Nanobody substitutions against PRTRC system protein E

The binder covers a strand of PRTRC system protein E, a Burkholderiales protein, together with the neighbouring strands and a nearby helix. Its framework also lies along an alanine-rich helix toward the target's C terminus.

Target sequence, possibly one domain of the protein: MSKITVPMVEVTVRRDANTITPVAVPPYELTMLRQMFGKENVNGDKVVGHIEVDPAGEHERLSAKYGAQKVVKVYGDDGGERLQEMVEKAAVKAKEPTKAEKAAAEKAAKEAEEAARKAAEAAAQ

Starting nanobody (VHH): QVQLQESGGGLVQAGGSLRLSCAASGRIRRINGMGWYRQAPGKERELVATITDEGETDYADSVRGRFTIARDNAKNTVYLQMNSLNPEDTAVYYCNAILTLEGTSFYFLYWGQGTQVTVSS

Structure prediction before any mutation:
């Protein structure tokens, strides 16, 4: 398993004259949205989160979402090779945490666990 | 439907600490990522911290070392521990989640309604 971290970007998609909806997708999926709706109808680029993806698995996910024929038309009839490269290029490099950051994360996890334990004790009474 | 419920905001003096919580509920197959964002008056909303379902974190430079995001996967809850607060941290803080629902390969984005954090000098 070779998952990587990619950003999720929020854009608005004008689907018709009266329908504009927000969507959040990885950057490489914007290519599909622009082909489907036109560049002028897909606006924005705000990062709204991060997720883990398997680059080799994104072709299958997009095929299930948009249909295999559209994915081939947009990304090429190459078994997903081009799309996998686009996914890998979207990767966000993890910054190694400092000792202080590791200690703070450990402390925060302990505090969350203690809060959960106290809530469970209160519910039992 | 999916609901994000935030808590923990409030008024605090500079140098103090707060802990924000955000719990996700609903018919959720997987929460792929959660995060905290903030928006001060007259400014654009900015990323504060994110965490993935494999525990990878990211922080804005302005909060790195002072804020810590942590996740309790068993409860679909994310926390933001905010230490060494200063007046520039004053903002409405929003939780979000990127998730999948049962029966689909779609990613959905949900936002909480926000919680005010005010740091007095």
């Amino acid at each position: 398993m070779s998952k990587i971290t990619v950003p999720m970007v929020e854009v608005t998609v004008r689907r018709d004259a009266n329908t504009i909806t927000p969507v959040a997708v990885p950057p490489y999926e914007l290519t599909m949205l622009r082909q489907m709706f036109g560049k002028e109808n897909v606006n924005g680029d705000k990062v709204v989160g991060h997720i883990e993806v398997d680059p080799a698995g994104e072709h299958e996910r997009l095929s299930a979402k948009y249909g295999a024929q559209k994915v081939v038309k947009v990304y090429g009839d190459d078994g997903g090779e081009r799309l996998q490269e686009m996914v890998e290029k979207a990767a966000v490099k993890a910054k190694e945490p400092t000792k202080a950051e590791k200690a703070a994360a450990e402390k925060a996890a302990k505090e969350a666990e203690e809060a959960a334990r106290k809530a469970a004790e209160a519910a039992a009474q | 439907q999916v609901q994000l419920q935030e808590s923990g905001g409030g008024l605090v003096q500079a140098g103090g600490s707060l802990r924000l919580s955000c719990a996700a509920s609903g018919r959720i197959r997987r929460i792929n990522g959660m995060g905290w964002y903030r928006q001060a008056p007259g400014k654009e909303r900015e990323l504060v911290a994110t965490i993935t379902d494999e525990g990878e974190t990211d922080y804005a430079d302005s909060v790195r070392g002072r804020f810590t995001i942590a996740r309790d996967n068993a409860k679909n809850t994310v926390y933001l521990q905010m230490n060494s607060l200063n007046p520039e941290d004053t903002a409405v803080y929003y939780c979000n989640a990127i998730l999948t629902l049962e029966g689909t390969s779609f990613y959905f984005l949900y936002w909480g309604q926000g919680t005010q954090v005010t740091v007095s000098s």

The structures and binding outcomes here all come from computation, with no measurement behind them. Numbering is sequential along each chain and follows no antibody scheme. Target residues are marked as such, and all others belong to the binder. Each design is built on and compared with the reference, the best design so far, which at first is the starting nanobody.

1. N32E in CDR1, T50R and T52K in CDR2, and F106H in CDR3 come first. In the reference, N32 rests on target I51, T50 hydrogen-bonds to target H50, and F106 lies against target K65. T52 sits over target H50, I51 and E52, with a hydrogen bond to the last. Predicted affinity is far lower, and the reference stands. The variant cannot be placed reliably on the target. Long, charged side chains may not fit where the two threonines meet the strand, though no substitution is tested alone.

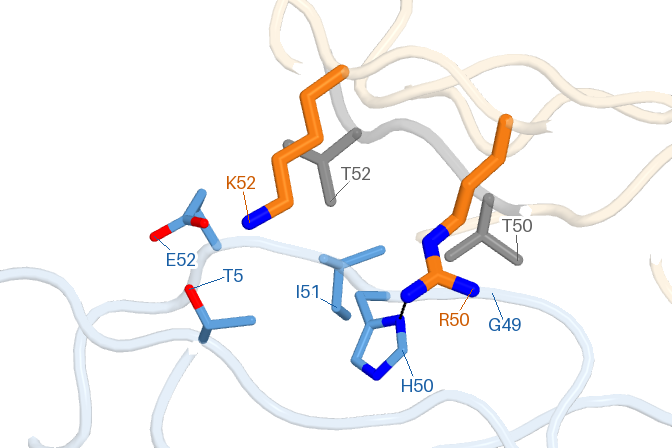
T52K and T50R beside target H50, I51 and E52, with old side chains in gray, new ones in orange and target residues in blue. Throughout, dashed lines are the polar contacts of just the one model drawn; a bond that most other predictions lack is treated as absent in the text.

2. D53E lengthens a CDR2 residue that grazes target E52. In CDR3, N96K replaces a hydrogen-bond partner of the target V48 backbone, and I98F enlarges a side chain lying against target M8, G49 and I51. The design is dropped, with much lower predicted affinity and no dependable binding mode. Lysine probably cannot reproduce the short reach of the asparagine amide, and a rigid ring may crowd the hydrophobic patch.

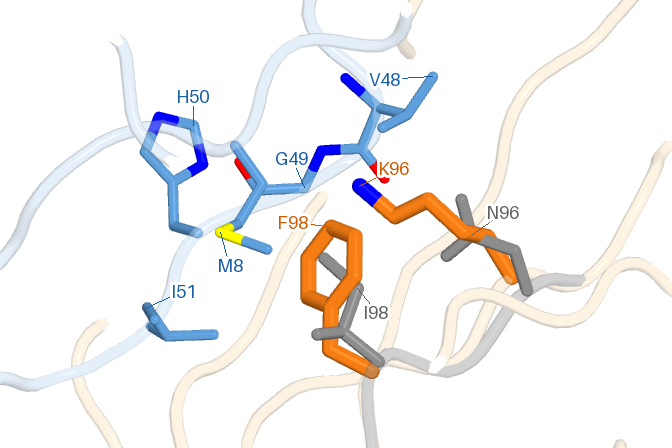
I98F and N96K, overlaid on the reference pose, with target M8, V48, G49 and I51.

3. This design combines N32D, D58E in CDR2 and Y107N in CDR3. N32 contacts target I51, D58 leans on target H50, and the Y107 ring spans target M8, I51 and R61. Predicted affinity falls sharply, so nothing is kept. The modelled complex is too uncertain to show new contacts. Exchanging a broad aromatic ring for a small amide plausibly leaves the target's methionine and isoleucine poorly covered.

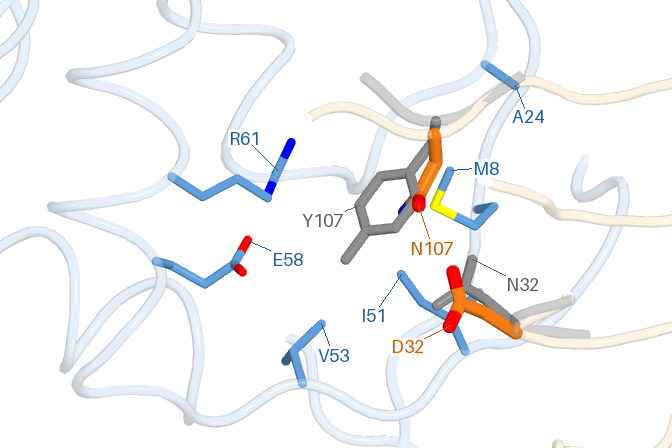
Y107N and N32D, overlaid on the reference pose, near target M8, I51 and R61.

4. T52H, S105D and F106W are made together. T52 is the threonine over target H50 to E52, while in CDR3 S105 brushes target R61 and F106 meets target K65. The result is far lower predicted affinity, and the reference is unchanged. No convincing complex emerges. An aspartate might be expected to suit the nearby arginine, but any benefit could be outweighed by a ring replacing the compact, hydrogen-bonding T52.

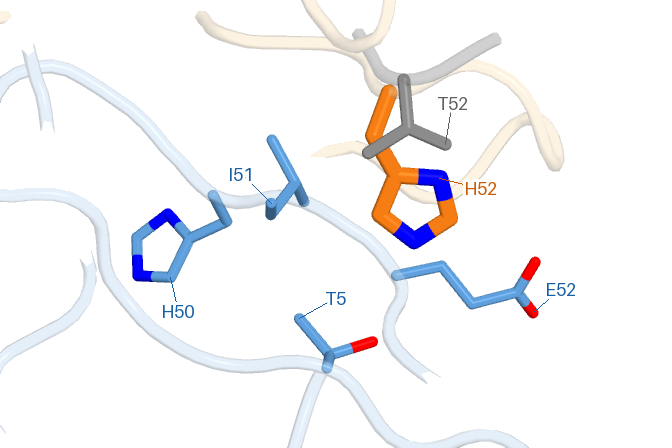
T52H next to target T5, H50, I51 and E52.

5. R30S and G33S alter CDR1, and L99I and F106I alter CDR3. R30 sits near the like charge of target K3, G33 only skims target H50 and I51, L99 has no stable contact, and F106 touches target K65. Predicted affinity is essentially unchanged, and the reference stays. S33 forms a hydrogen bond to the backbone of target H50, while S30, I99 and I106 make no lasting contact. The gains and losses may cancel or may all be small. In this combination, at least, the F106 ring appears dispensable.

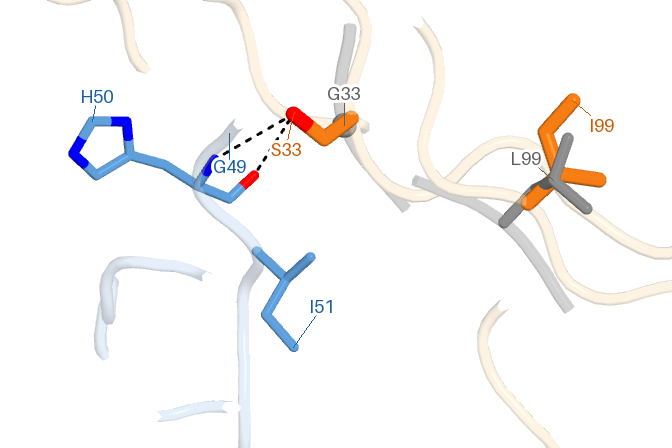
G33S and L99I, shown with target G49, H50 and I51.

6. N32F, D53L, S105V and F106W put more hydrophobic or larger side chains at four positions. The old residues touch target I51, E52, R61 and K65 respectively, D53 and S105 only lightly. Predicted affinity is much lower, and the design is set aside. F32, L53 and W106 keep the same partners, and V105 grazes target R61 and A64. Elsewhere, T52 loses touch with target I51. E56 gains a hydrogen bond to target T5 and a contact with target A94, but comes close to the like charge of target E52. These shifts suggest a disturbed CDR2, yet hardly explain so large a drop.

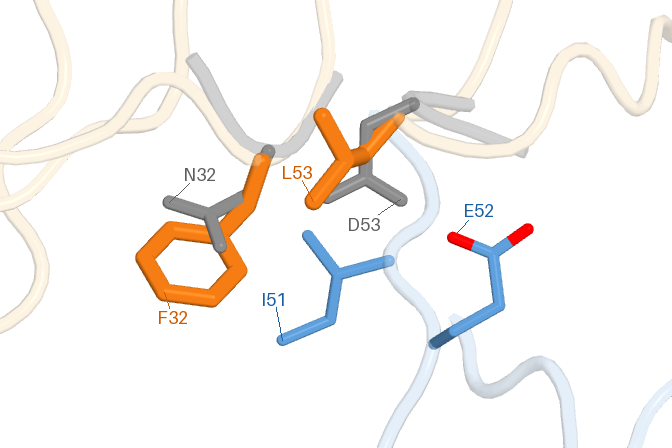
N32F and D53L with target I51 and E52.

7. The substitutions are T52R, I98T, S105F and Y107I. T52 hydrogen-bonds to target E52, I98 and Y107 share target M8 and I51, and S105 is at the fringe of target R61. The reference holds, as the variant's predicted affinity is far lower. Its position on the target is unresolved. Shrinking both residues that cover the hydrophobic patch is a likely cost, and arginine may be too long for position 52 despite the acidic neighbour.

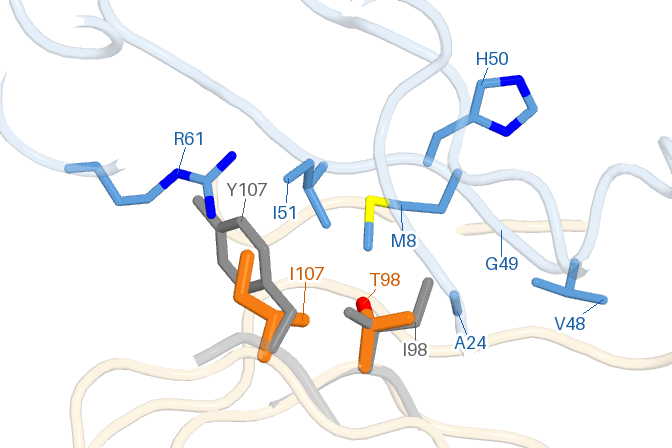
Y107I and I98T, overlaid on the reference pose, with target M8, G49, I51 and R61.

8. D53H accompanies I98M, Y107M and L109R in CDR3. D53 is marginally in contact with target E52, I98 and Y107 cover target M8 and I51, and L109 rests on target A24 and V48. Predicted affinity drops steeply, and no substitution is retained. There is no trustworthy structure to inspect. Methionine preserves hydrophobicity but may not supply the shape of a branched chain or a ring, and R109 would bring charge to a nonpolar spot.

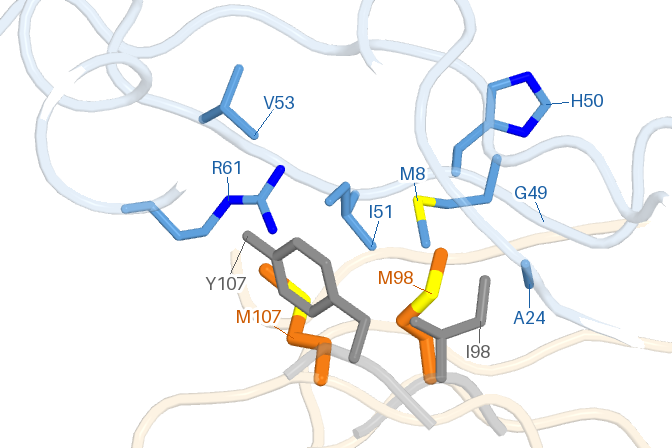
Y107M and I98M, overlaid on the reference pose, near target M8, I51 and R61.

9. E54D and D58P in CDR2 join N96S and S105K. E54 forms a salt bridge with target K3 and touches target E52, D58 contacts target H50, N96 bonds to the target V48 backbone, and S105 skims target R61. This design also has far lower predicted affinity and is discarded. It finds no well-defined placement. The shorter D54 and S96 may fall short of their partners, while proline could distort the binder's strand.

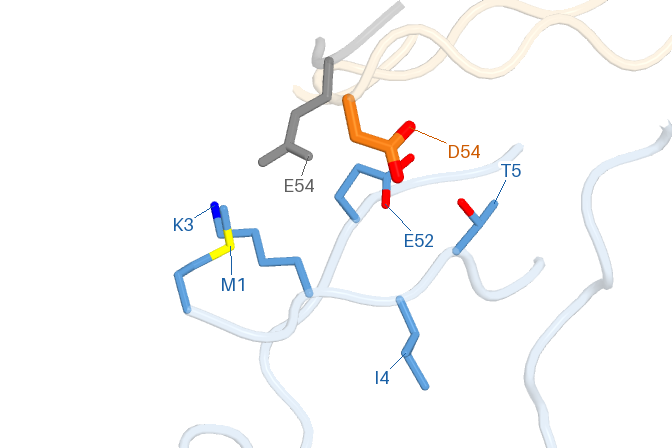
E54D, overlaid on the reference pose, beside target K3 and E52.

10. T50V, T52S, I98S and L109F all lie along the covered strand. The threonines hydrogen-bond to target H50 and E52, I98 meets target M8, G49 and I51, and L109 meets target A24 and V48. A large fall in predicted affinity leaves the reference in place. The binding mode is uncertain. Valine lacks the hydroxyl of T50, and both serines give up nonpolar surface, so several modest losses may add up.

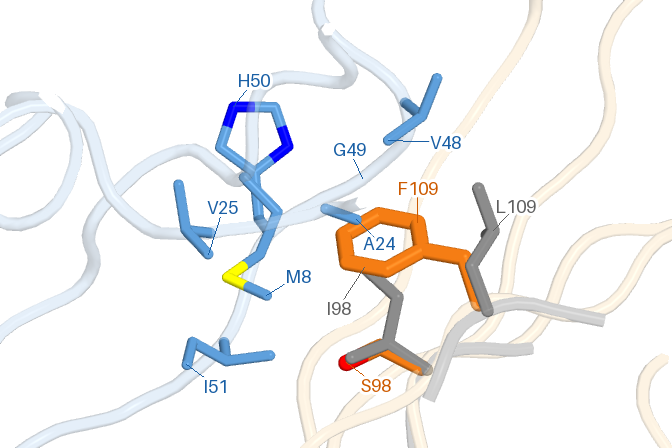
L109F and I98S, overlaid on the reference pose, with target M8, A24, V48 and I51.

11. N32L, E54W and F106W replace the residues that touch target I51, pair with target K3 and lie against target K65, respectively. Predicted affinity is far below that of the reference, which is kept. No reliable complex is modelled. Tryptophan cannot make the E54 salt bridge, which is one candidate cause. Designs 4 and 6 also contain W106, but it is never isolated.

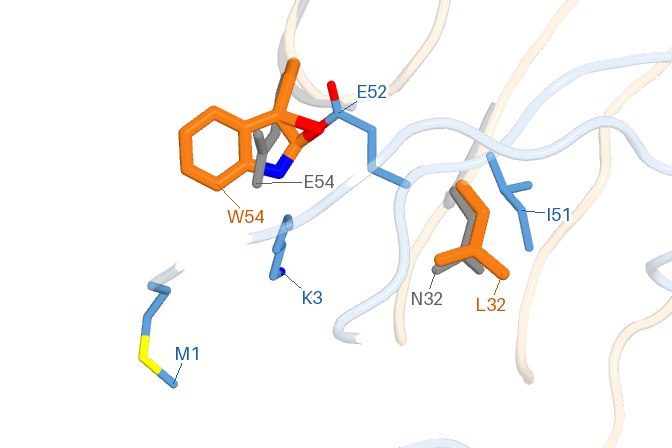
E54W and N32L near target K3, I51 and E52.

12. N32L now comes with G33M, E54I and Y107W. N32 touches target I51, G33 lies just off target H50 and I51, E54 pairs with target K3, and Y107 covers target M8, I51 and R61. The design is not carried forward, since predicted affinity is much lower. Its contacts cannot be assigned with confidence. The acid that pairs with the lysine is gone again, and methionine and tryptophan may overfill the space beside the strand.

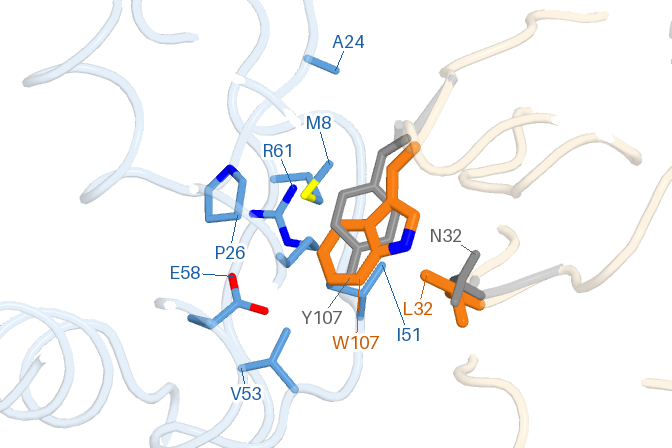
Y107W and N32L, overlaid on the reference pose, with target M8, I51 and R61.

13. E56T and D58N in CDR2 are combined with I98L and S105Y. E56 lightly touches target T5, E52 and A94, D58 contacts target H50, I98 sits on target M8, G49 and I51, and S105 brushes target R61. Predicted affinity is higher, and this becomes the reference. T56 settles against target T5 and hydrogen-bonds to target E52, and Y105 reaches target A64. N58 and L98 keep their predecessors' partners, while framework residues R64, T68 and A70 lose some contact with the alanine-rich helix. Replacing an acid near target E52 with a hydrogen-bond donor is a plausible source of the gain, although the four substitutions cannot be separated.

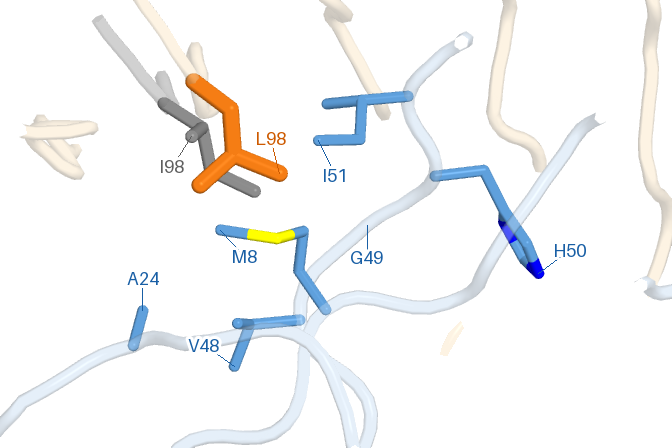
I98L against target M8, G49 and I51.

14. G33S returns, this time with T100R and L101F in CDR3. G33 is only just in reach of target H50 and I51, and neither T100 nor L101 has a persistent contact. Predicted affinity rises, so all three pass into the reference. S33 again hydrogen-bonds to the target H50 backbone. R100 lies against target R61 despite their like charges, and F101 stays clear of the target. Framework L47 picks up target V47, while N32 and L98 lose target I51. The serine bond may help, but it brought no net gain in design 5, so its partners or the new background probably matter.

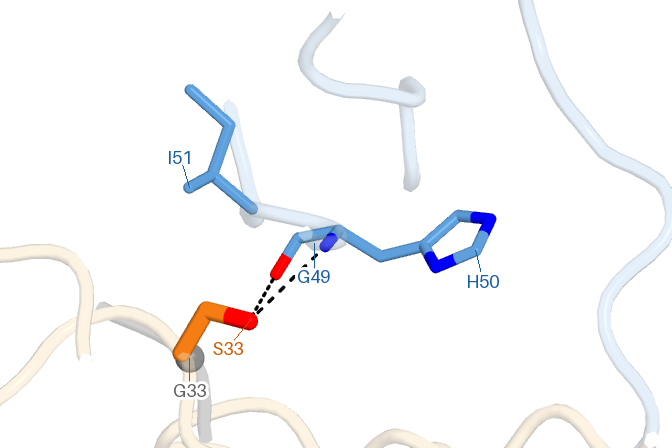
G33S beside target G49, H50 and I51.

15. R29S in CDR1 is joined by E102R, Y105Q and F106E in CDR3. R29 and E102 have no regular partners on the target. Y105 now lies along target R61, A64 and K65 and makes a backbone hydrogen bond with that arginine, while F106 contacts target K65. With higher predicted affinity, the design takes over as the reference. Q105 keeps the tyrosine's contacts, E106 only grazes target V23 and K65, and S29 and R102 remain out of contact. R64 gains a salt bridge with target E101, while R19, T56 and A70 lose contacts with target alanines. Polar residues may suit the basic face of the helix, but the contacts offer no clear explanation.

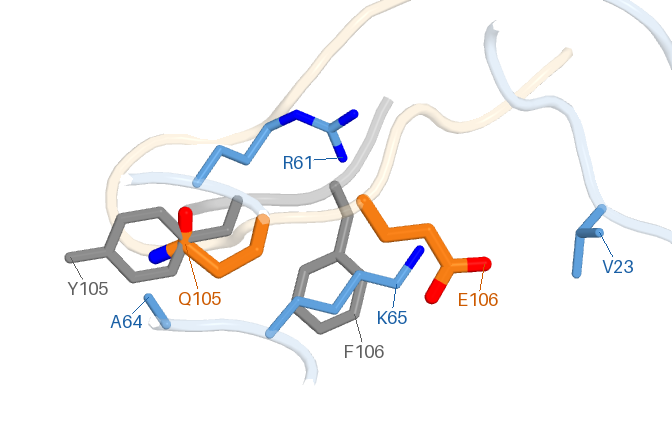
Y105Q and F106E with target V23, R61, A64 and K65.

16. N58D, L98I, R100T and Q105Y each restore an earlier residue. N58 touches target H50, L98 covers target M8 and G49, R100 lies against target R61, and Q105 runs along target R61, A64 and K65. Predicted affinity is lower, and design 15 remains the reference. D58 and Y105 keep the same partners, I98 adds target V48 and I51, and T100 no longer holds any contact. L109 and W111 gain contacts with target A24 and V48 respectively, while L47 loses target V47 and R64 loses target K95. The result suggests that the replaced residues help as a group, and that wider hydrophobic contact need not raise predicted affinity.

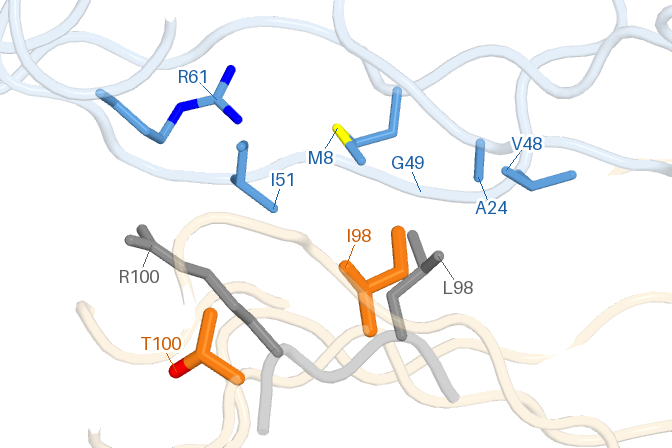
L98I and R100T with target M8, V48, G49, I51 and R61.

Design 15 is the best overall, with far higher predicted affinity than the start and a confidently modelled interface. It carries R29S, G33S, E56T, D58N, I98L, T100R, L101F, E102R, S105Q and F106E.

Final sequence: QVQLQESGGGLVQAGGSLRLSCAASGRISRINSMGWYRQAPGKERELVATITDEGTTNYADSVRGRFTIARDNAKNTVYLQMNSLNPEDTAVYYCNALLRFRGTQEYFLYWGQGTQVTVSS

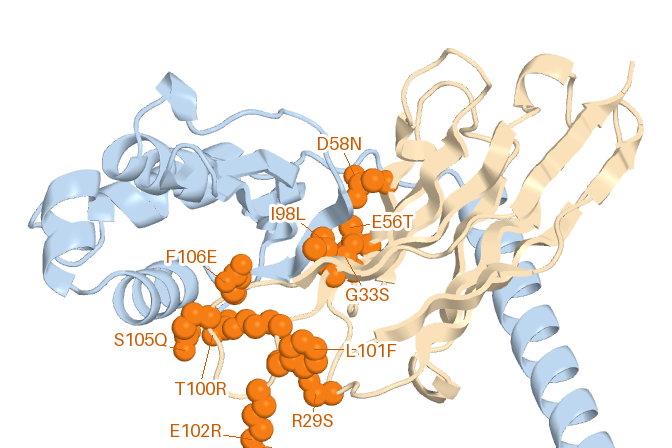
The whole final complex, with the target in pale blue, the binder in pale orange and side chains that differ from the start as orange spheres.

The predictions favor a binder that lines target V48 to E52 with hydrogen-bonding side chains, most of them compact. S33, N96 and framework Y37 bond to that strand's backbone, T50 to target H50, and T52 and T56 to target E52, while N58 rests on target H50. E54 supplies an acid long enough to reach target K3. The patch around target M8 and I51 appears to suit leucine or isoleucine at 98 and tyrosine at 107, with L109 covering target V48. The helix at target R61 to K65 accepts the long, polar R100 and Q105, and needs no ring at 106. Framework contacts complete the site, including salt bridges from E44 to target K46 and from R64 to target E101.

The predictions argue against large or charged residues at 50 and 52, against shrinking 98, and against adding hydrophobic bulk broadly around the rim. Every design that replaces N32, T50, T52, D53, E54, N96, Y107 or L109 has far lower predicted affinity. Those substitutions always come in groups, so these positions are prudent to keep, but none is shown to be essential on its own.